# Tuning an antibody against a Planktothrix iron-sulfur protein

The target is a 2Fe-2S iron-sulfur cluster-binding protein from Planktothrix.

Target sequence: MDLTSSDSEINSQNNTPEIPVKTATIVFAKSGKTITCTENELILDVAEREGIPIPSSCRSGNCGTCQQKLIEGQIQYNNNPDAAKDLEPGMILTCSAQAINTVVIDA

Starting antibody Fv, numbered sequentially along each chain: VH: EVQLQQSGAELVRPGALVKLSCKASGFTITDYFIHWVKQRPEQGLEWIGWITSLADVSIYDPRFRGKASITADTSSNTAYLQLSSLTSEDAAVYYCATSYIGSIRGMGYWGQGTTLTVSA VL: DIQMTQSPSSLFASLGGKVTITCKASQDIDDNLAWFQHKPGKGPRLLIHYTDTLEPGIPSRFSGSGSGRDYSFSISNLEPEDIATYYCLQFGAVSTFGGGTKLEIK

Computed backbone of the complex, before any changes:
């Protein structure tokens, strides 16, 4: 009896592991681009790789340089950025923000 | 060849609903925004809104919310503008436009326009 | 809600002359402004995007400038083909046209 794979228990649990990272979609309204990404990605990082001009400086959420207007959708912050509490209504810090599902950014 | 081909002229009654079409050829509408613009001789050009069919998101000028609905059918490569509760103020030429061809911003390509007439 | 105030609403000019049209935004629009030409019976034509960048095939006698809230568009060496209505457009998530300027040439 070939039980060389008694570790068949690995194969008997042959469920595809669910990857916790969900896809997201960012619509950059001024640039006219719609980008598919993941909910783990920071909006500023997505913008930079796609050539979307968003100013940045500290990238830690302290200075507010990366702020942009969120037109539609929801974001979550990957930290607790100090500058977020000082933003005008509707503004977000793209250097700390992750898109949830679909968002529209005025950039 | 890149083209936006719009549906033909419409004559409708007040209170009716109309759906105008804008068929793209030479490019895929999922890759670009499709804008709709209203033109009346005395009021000039008015921007209505846009759609990005990849995200299924449409955005409107506040003056057109409740009046206009912009949709797209990716299988037919066509965008639509639906206008409801028509009045004489809706009589206009309607254009679709896209930023395709070398420009990230602006509306560089335009359809030929669709004339909408509203009469009793 | 960005408002665009375009001036003048109409003007007459002579062949070979120069005209300047202005648009003022109700808030800073960060150079996100385009200029269009519109002739009867045709769709609008994009001339300039991002304040001062000429579209391919547009003659250099067309120009744009400005920043912040204040933008200008000029046509030099006016030709008969320049008879049209001209519009600025601020572009963003919601875009807004100016009121237009009807140009007539003697």
């Amino acid at each position: 009896m070939d039980l060389t794979s008694s570790d068949s228990e690995i194969n008997s649990q042959n469920n595809t592991p669910e990857i916790p990272v969900k896809t997201a979609t960012i619509v950059f309204a001024k640039s006219g681009k719609t980008i598919t990404c993941t909910e783990n990605e920071l909006i500023l990082d997505v913008a930079e790789r796609e050539g979307i001009p968003i100013p940045s400086s500290c990238r830690s959420g302290n200075c507010g340089t990366c702020q942009q207007k969120l037109i539609e959708g929801q974001i979550q912050y990957n930290n607790n950025p100090d500058a977020a509490k000082d933003l005008e209504p509707g503004m977000i810090l793209t250097c700390s923000a992750q898109a949830i599902n679909t968002v529209v950014i005025d950039a | 060849e890149v083209q936006l081909q719009q549906s033909g002229a419409e004559l409708v009654r007040p209170g009716a609903l109309v759906k105008l079409s804008c068929k793209a050829s030479g490019f895929t509408i999922t890759d670009y925004f499709i804008h709709w613009v209203k033109q009346r001789p005395e009021q000039g050009l008015e921007w209505i809104g846009w759609i990005t069919s990849l995200a299924d998101v449409s955005i409107y000028d506040p003056r057109f919310r409740g009046k206009a609905s912009i949709t797209a059918d990716t299988s037919s490569n066509t965008a639509y503008l639906q206008l409801s509760s028509l009045t004489s103020e809706d009589a206009a030429v309607y254009y679709c436009a896209t930023s395709y061809i070398g420009s990230i911003r602006g509306m560089g390509y335009w359809g030929q326009g669709t004339t909408l007439t509203v009469s009793a | 809600d960005i408002q665009m105030t375009q001036s003048p609403s109409s003007l007459f000019a002579s062949l070979g002359g120069k005209v300047t049209i202005t648009c003022k935004a109700s808030q800073d629009i960060d150079d996100n402004l385009a200029w269009f030409q519109h002739k009867p019976g045709k769709g609008p034509r994009l001339l300039i995007h991002y304040t001062d960048t000429l579209e391919p095939g547009i003659p250099s006698r067309f120009s744009g400038s400005g920043s912040g809230r204040d933008y200008s568009f000029s046509i030099s060496n006016l030709e008969p083909e320049d008879i049209a209505t001209y519009y600025c457009l601020q572009f963003g998530a919601v875009s807004t046209f100016g009121g237009g300027t009807k140009l007539e040439i003697k």

All structures and binding effects here come from prediction, not measurement.

## Trial 1

Heavy T52I + L54Q + R105P changes two residues in CDR-H2 and one in CDR-H3. The starting design has no reliable docked position, so their original contacts are unknown.

The variant is predicted to bind more tightly and becomes the best design so far. Heavy Ile52 rests on target Val27, heavy Gln54 lies against target Thr34, and heavy Pro105 grazes target Lys30. Isoleucine plausibly suits the nonpolar valine better than threonine does, though the three changes share the credit.

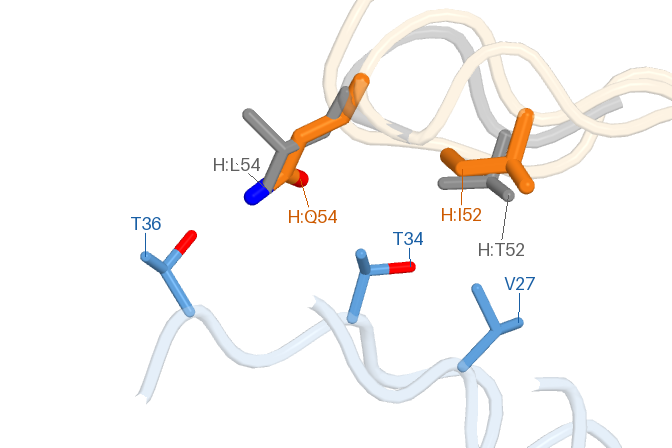
Heavy T52I + L54Q near target Val27, Thr34 and Thr36, with old side chains gray, new ones orange and target residues blue. These views use one predicted model apiece and draw its polar contacts as dashes; the text goes by what most predictions agree on, which may be fewer bonds.

## Trial 2

Next comes heavy V57P + P105I + light F91R. Heavy Val57 sits against target Val104, while heavy Pro105 and light Phe91 brush target Lys30.

The complex is predicted to form far less readily, and no clear binding position remains. Proline may distort CDR-H2, and arginine puts a positive charge near the lysine.

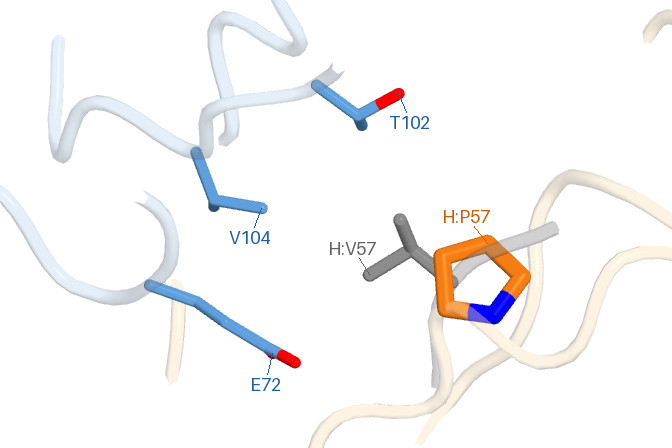
Heavy V57P, laid onto the earlier pose, with target Glu72, Thr102 and Val104.

## Trial 3

Light N32D + A93G alters CDR-L1 and CDR-L3. Light Asn32 just reaches target Lys30. Light Ala93 touches target Ile71 and Asp106, with a hydrogen bond from its backbone to the aspartate.

The predicted hold tightens, and both changes carry forward. Light Asp32 now lies against Lys30 and forms a salt bridge, the likeliest source of the gain, although it is not tested alone. Light Gly93 gives up alanine's packing but keeps the hydrogen bond, which needs no side chain.

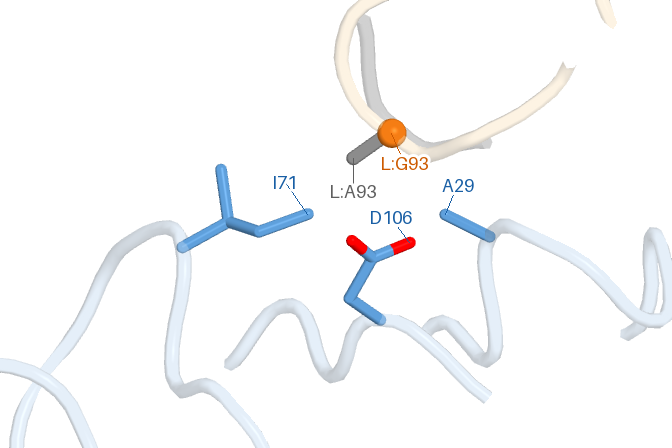
Light A93G beside target Ala29, Ile71 and Asp106.

## Trial 4

This trial tries heavy V57I + S58R + light G92R. The old contacts are all faint: heavy Val57 with target Thr102 and Val104, heavy Ser58 with target Glu72, and light Gly92 with target Lys30 and Asp106.

The variant is a much weaker predicted binder, with no dependable pose, and is dropped. Arginines near Glu72 and Asp106 might seem attractive, but all three changes add bulk, and light Arg92 could also repel Lys30.

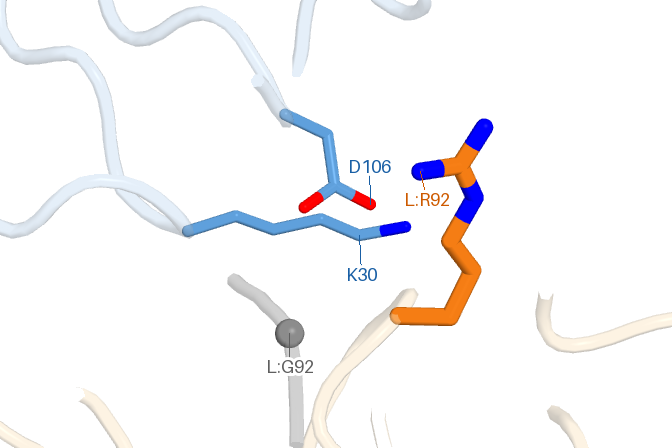
Light G92R, laid onto the earlier pose, with target Lys30 and Asp106.

## Trial 5

In heavy A55N + light D32Y + Y50D, the heavy alanine skims target Thr25, Val27, Thr34 and Thr102. Light Asp32 holds the salt bridge to target Lys30, which light Tyr50 (CDR-L2) grazes.

Predicted binding is far looser than in the best design so far. Heavy Asn55 hydrogen-bonds to Thr25 and lies against Thr102, but heavy Phe33 loses target Ala29 and heavy Gln54 loses Thr34. Light Tyr32 touches Lys30 without a charge, and light Asp50 makes no lasting contact. The relocated acid apparently cannot replace the salt bridge.

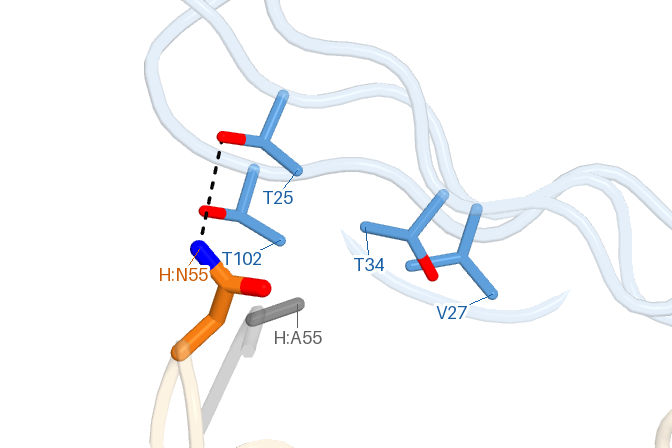
Heavy A55N among target Thr25, Val27, Thr34 and Thr102.

## Trial 6

Heavy F33P + I52P + A55L changes three residues around target Val27. Heavy Phe33, in CDR-H1, covers Val27, Ala29 and Gly32; heavy Ile52 presses on the same valine; and heavy Ala55 touches it lightly.

The complex is expected to form much less readily, and its pose becomes uncertain. The prolines probably strip away hydrophobic packing and may bend both loops.

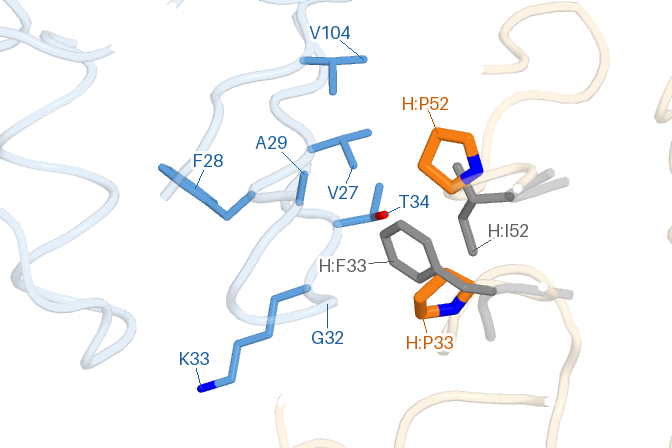
Heavy F33P + I52P with target Val27 through Thr34, and Val104.

## Trial 7

Light Y50L + G93D replaces a tyrosine at the edge of target Lys30 and the glycine whose backbone bonds to target Asp106.

The modelled hold is far looser, with no settled position on the target. Light Asp93 would put one negative charge beside another, a plausible cause, though Y50L may contribute.

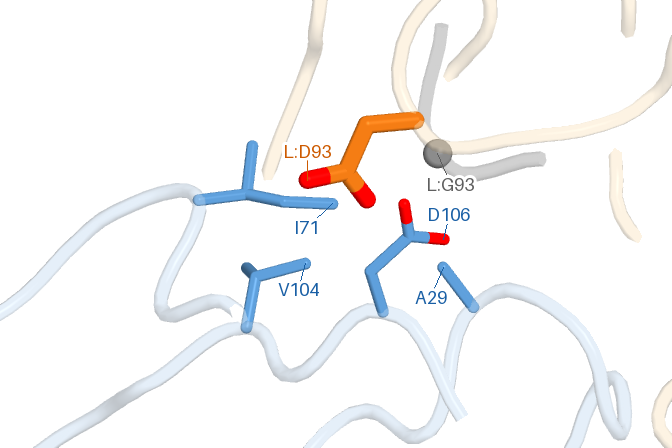
Light G93D, laid onto the earlier pose, with target Ala29, Ile71, Val104 and Asp106.

## Trial 8

Heavy Y32H + D56G + light E55Q changes CDR-H1, CDR-H2 and CDR-L2. None of the old residues touches the target consistently.

This variant is the stronger predicted binder and becomes the best design so far. The new residues make no lasting contact either, so contacts do not explain the gain. Removing two negative charges might help against an acidic target, or glycine might relax CDR-H2.

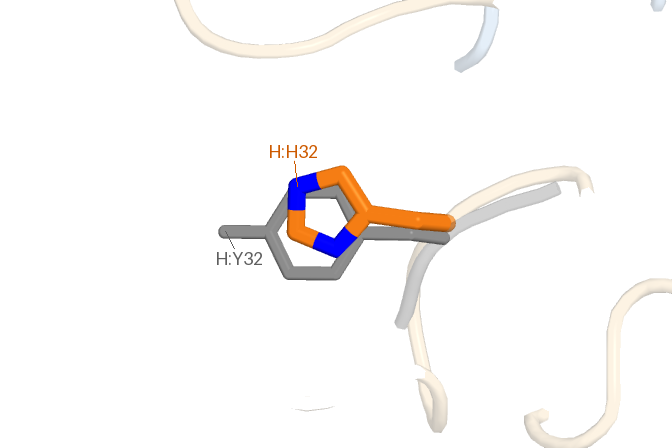
Heavy Y32H, with no target residue close enough to draw.

## Trial 9

Heavy Q54Y + V57S stays within CDR-H2. Heavy Gln54 lies against target Thr34 and at this stage also hydrogen-bonds to its backbone, while heavy Val57 rests on target Val104.

Binding is likely far looser, and no convincing pose emerges. Tyrosine probably cannot reproduce glutamine's bond, and serine offers valine little nonpolar surface.

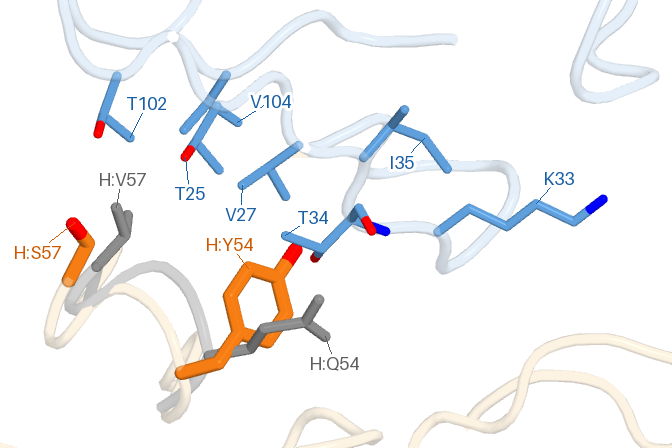
Heavy Q54Y + V57S, laid onto the earlier pose, with target residues including Thr34 and Val104.

## Trial 10

Heavy I52L + A55N + light G93K changes the isoleucine on target Val27, the alanine skimming that same patch, and the glycine bonded to target Asp106.

The complex is predicted to form far less readily and cannot be placed with confidence. Lysine complements Asp106 in charge, but may not fit where glycine does. The two heavy changes could also upset the fit around Val27.

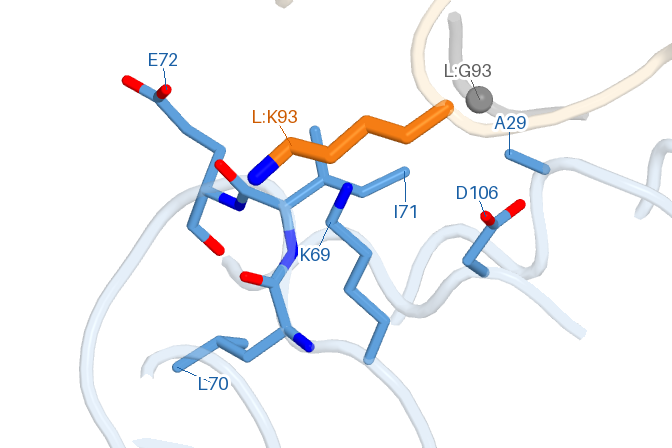
Light G93K, laid onto the earlier pose, with target Ala29, Lys69 through Glu72, and Asp106.

## Trial 11

Heavy V57L + light D32T swaps the valine on target Val104 and the aspartate paired with target Lys30.

The predicted hold loosens sharply. Heavy Leu57 keeps Val104 and also reaches target Glu72, while light Thr32 touches Lys30 but cannot form a salt bridge. As in trial 5, losing the charge pair is the likely cost, though the leucine may share the blame.

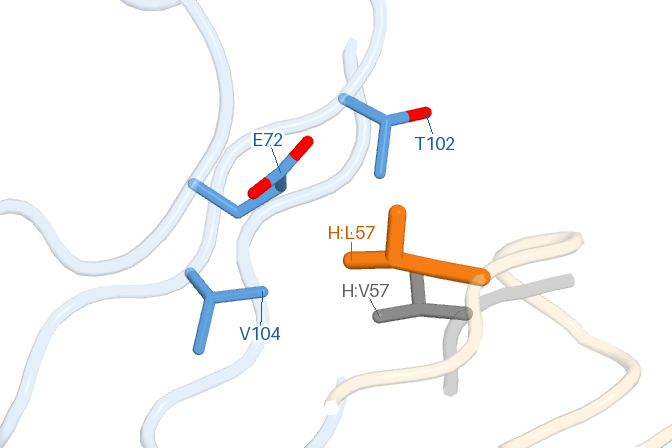
Heavy V57L beside target Glu72, Thr102 and Val104.

## Trial 12

Heavy F33Y + I52R + A55F returns to the residues around target Val27. Heavy Phe33 and Ile52 rest on it, Phe33 also covers target Ala29 and Gly32, and heavy Ala55 sits at the margin.

This is a much weaker binder in the prediction, with no well-defined pose. A hydroxyl, a charge and an extra ring probably make these residues too polar or too bulky for the patch.

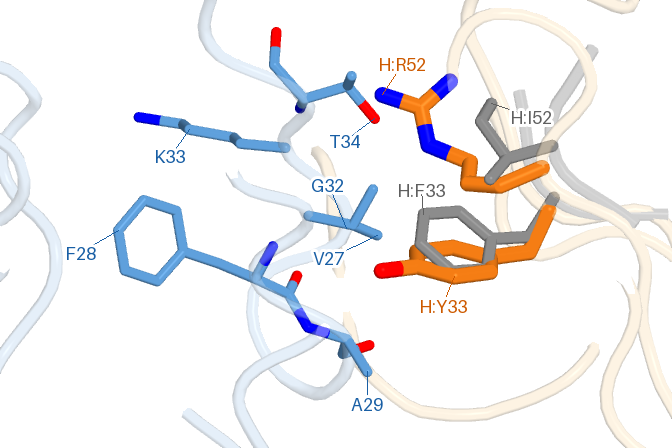
Heavy F33Y + I52R, laid onto the earlier pose, with target Val27, Phe28, Ala29 and Gly32 through Thr34.

## Trial 13

In heavy V57S + light G93R + V94I, the old residues are heavy Val57 on target Val104, light Gly93 bonded to target Asp106, and light Val94 grazing target Ile71.

Predicted binding is far looser, and the docking is again unreliable. Serine may weaken the hydrophobic contact while arginine crowds the glycine's site.

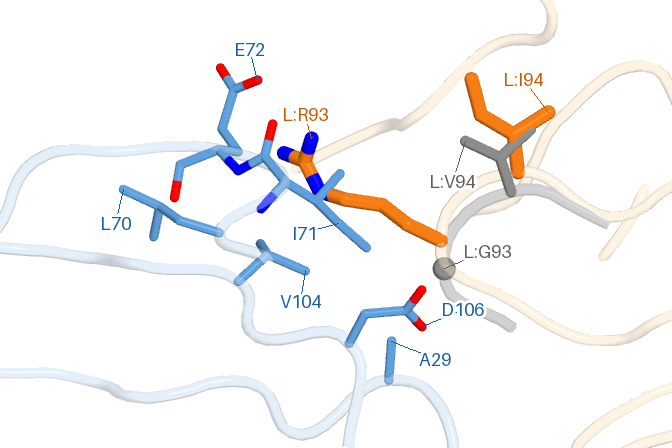
Light G93R + V94I, laid onto the earlier pose, with target residues including Ile71 and Asp106.

## Trial 14

Light F91P + G92R alters neighbors in CDR-L3. Both brush target Lys30, and light Gly92 also just reaches target Asp106.

The complex is expected to form much less readily, with no stable placement. Even with such faint contacts, these residues may shape the loop that presents light Gly93.

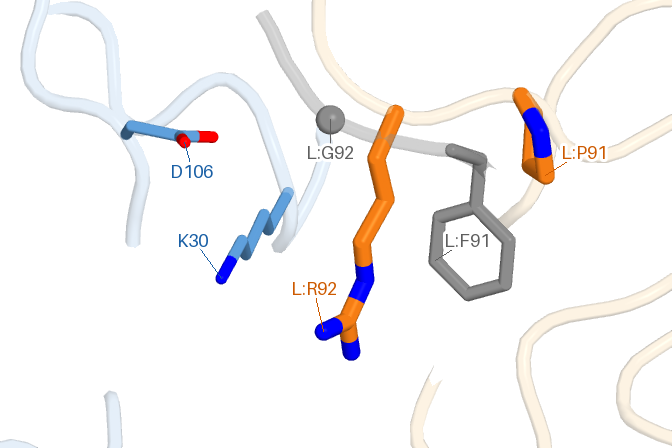
Light F91P + G92R near target Lys30 and Asp106.

## Trial 15

Heavy Y100T + light D32F + G93R changes a CDR-H3 tyrosine that skims target Ser31 and Gly32, plus the light residues bonded to target Lys30 and Asp106.

The computed hold is far looser, and the antibody shifts position. Heavy Thr100 hydrogen-bonds to the backbone of Ser31 and Gly32, light Phe32 spreads over target Lys30, Ser31, Pro53 and Ala107, and light Arg93 lies against target Ile71.

However, the salt bridge and the Asp106 bond disappear, heavy Gln54 leaves target Thr34, and heavy Trp50 and Val57 leave target Val104. The new contacts apparently cannot make up for these.

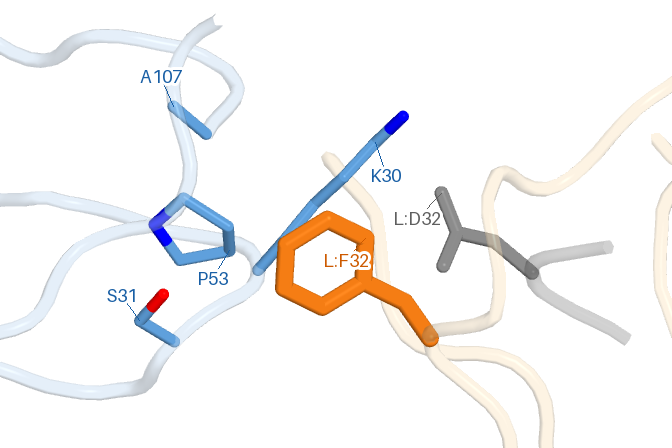
Light D32F with target Lys30, Ser31, Pro53 and Ala107.

## Trial 16

Light T51A + V94Y replaces a CDR-L2 threonine with no lasting target contact and the valine grazing target Ile71.

The variant is predicted to be neither stronger nor weaker, so it is not kept. Light Ala51 stays clear of the target, and light Tyr94 settles against Ile71. Heavy Tyr100 also gains packing on target Lys30 and Ser31 and a hydrogen bond to the Lys30 backbone. There seems to be room for a ring at light 94, but the contacts do not reveal why nothing is gained.

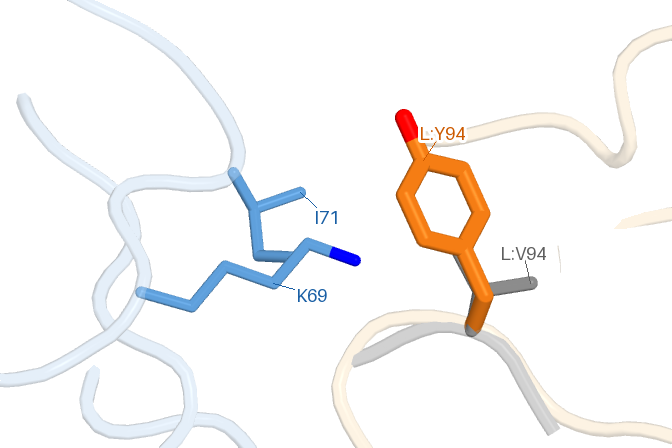
Light V94Y beside target Lys69 and Ile71.

## Trial 17

Heavy W50I + Q54H + light G93W changes the tryptophan on target Val104, the glutamine bonded to target Thr34, and the glycine bonded to target Asp106.

Binding is likely far looser than in the best design so far, with no trustworthy pose. Isoleucine may leave a gap, histidine may miss the hydrogen bond, and tryptophan may crowd CDR-L3.

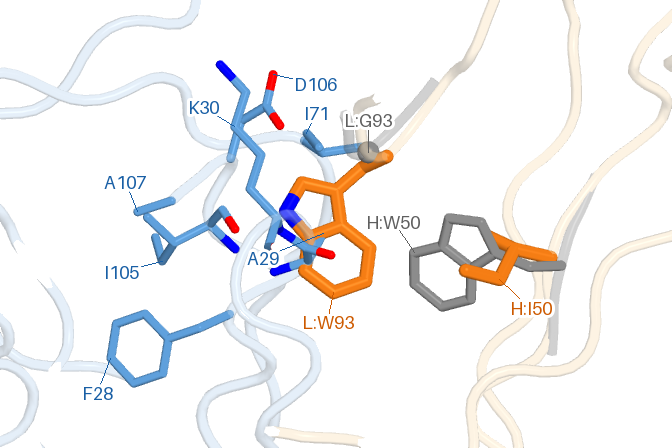
Heavy W50I + light G93W, laid onto the earlier pose, with target residues including Ala29, Ile71 and Asp106.

## What this target wants

The best design overall comes from trial 8 and carries heavy Y32H + T52I + L54Q + D56G + R105P and light N32D + E55Q + A93G. It is predicted to bind far better than the start, with moderate confidence in its interface.

Final sequence: VH: EVQLQQSGAELVRPGALVKLSCKASGFTITDHFIHWVKQRPEQGLEWIGWIISQAGVSIYDPRFRGKASITADTSSNTAYLQLSSLTSEDAAVYYCATSYIGSIPGMGYWGQGTTLTVSA VL: DIQMTQSPSSLFASLGGKVTITCKASQDIDDDLAWFQHKPGKGPRLLIHYTDTLQPGIPSRFSGSGSGRDYSFSISNLEPEDIATYYCLQFGGVSTFGGGTKLEIK

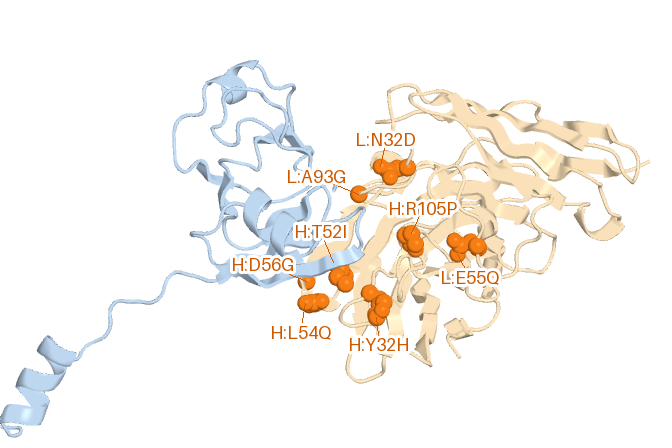
The final complex, with the target pale blue, the antibody pale orange and side chains that differ from the start as orange spheres.

The predictions favor nonpolar heavy-chain residues over the target's strands: Phe33 and Ile52 on target Val27, and Trp50 and Val57 on target Val104. Heavy Ile59 extends the interface to target Ile71 and Glu72, though it is never varied.

Around that core, they favor heavy Gln54 to hydrogen-bond with the backbone of target Thr34, an acid at light 32 to pair with target Lys30, and glycine at light 93, whose backbone bonds to target Asp106.

They argue against neutralizing light Asp32, placing large or charged side chains at light 92 or 93, enlarging heavy Ala55, or replacing the nonpolar core with prolines or polar residues. Even conservative swaps at heavy 52 and 57 appear only in variants with much weaker predicted binding. Because every trial combines changes, these preferences are inferences, but they suggest that preserving the core and its polar bonds matters more than adding contacts.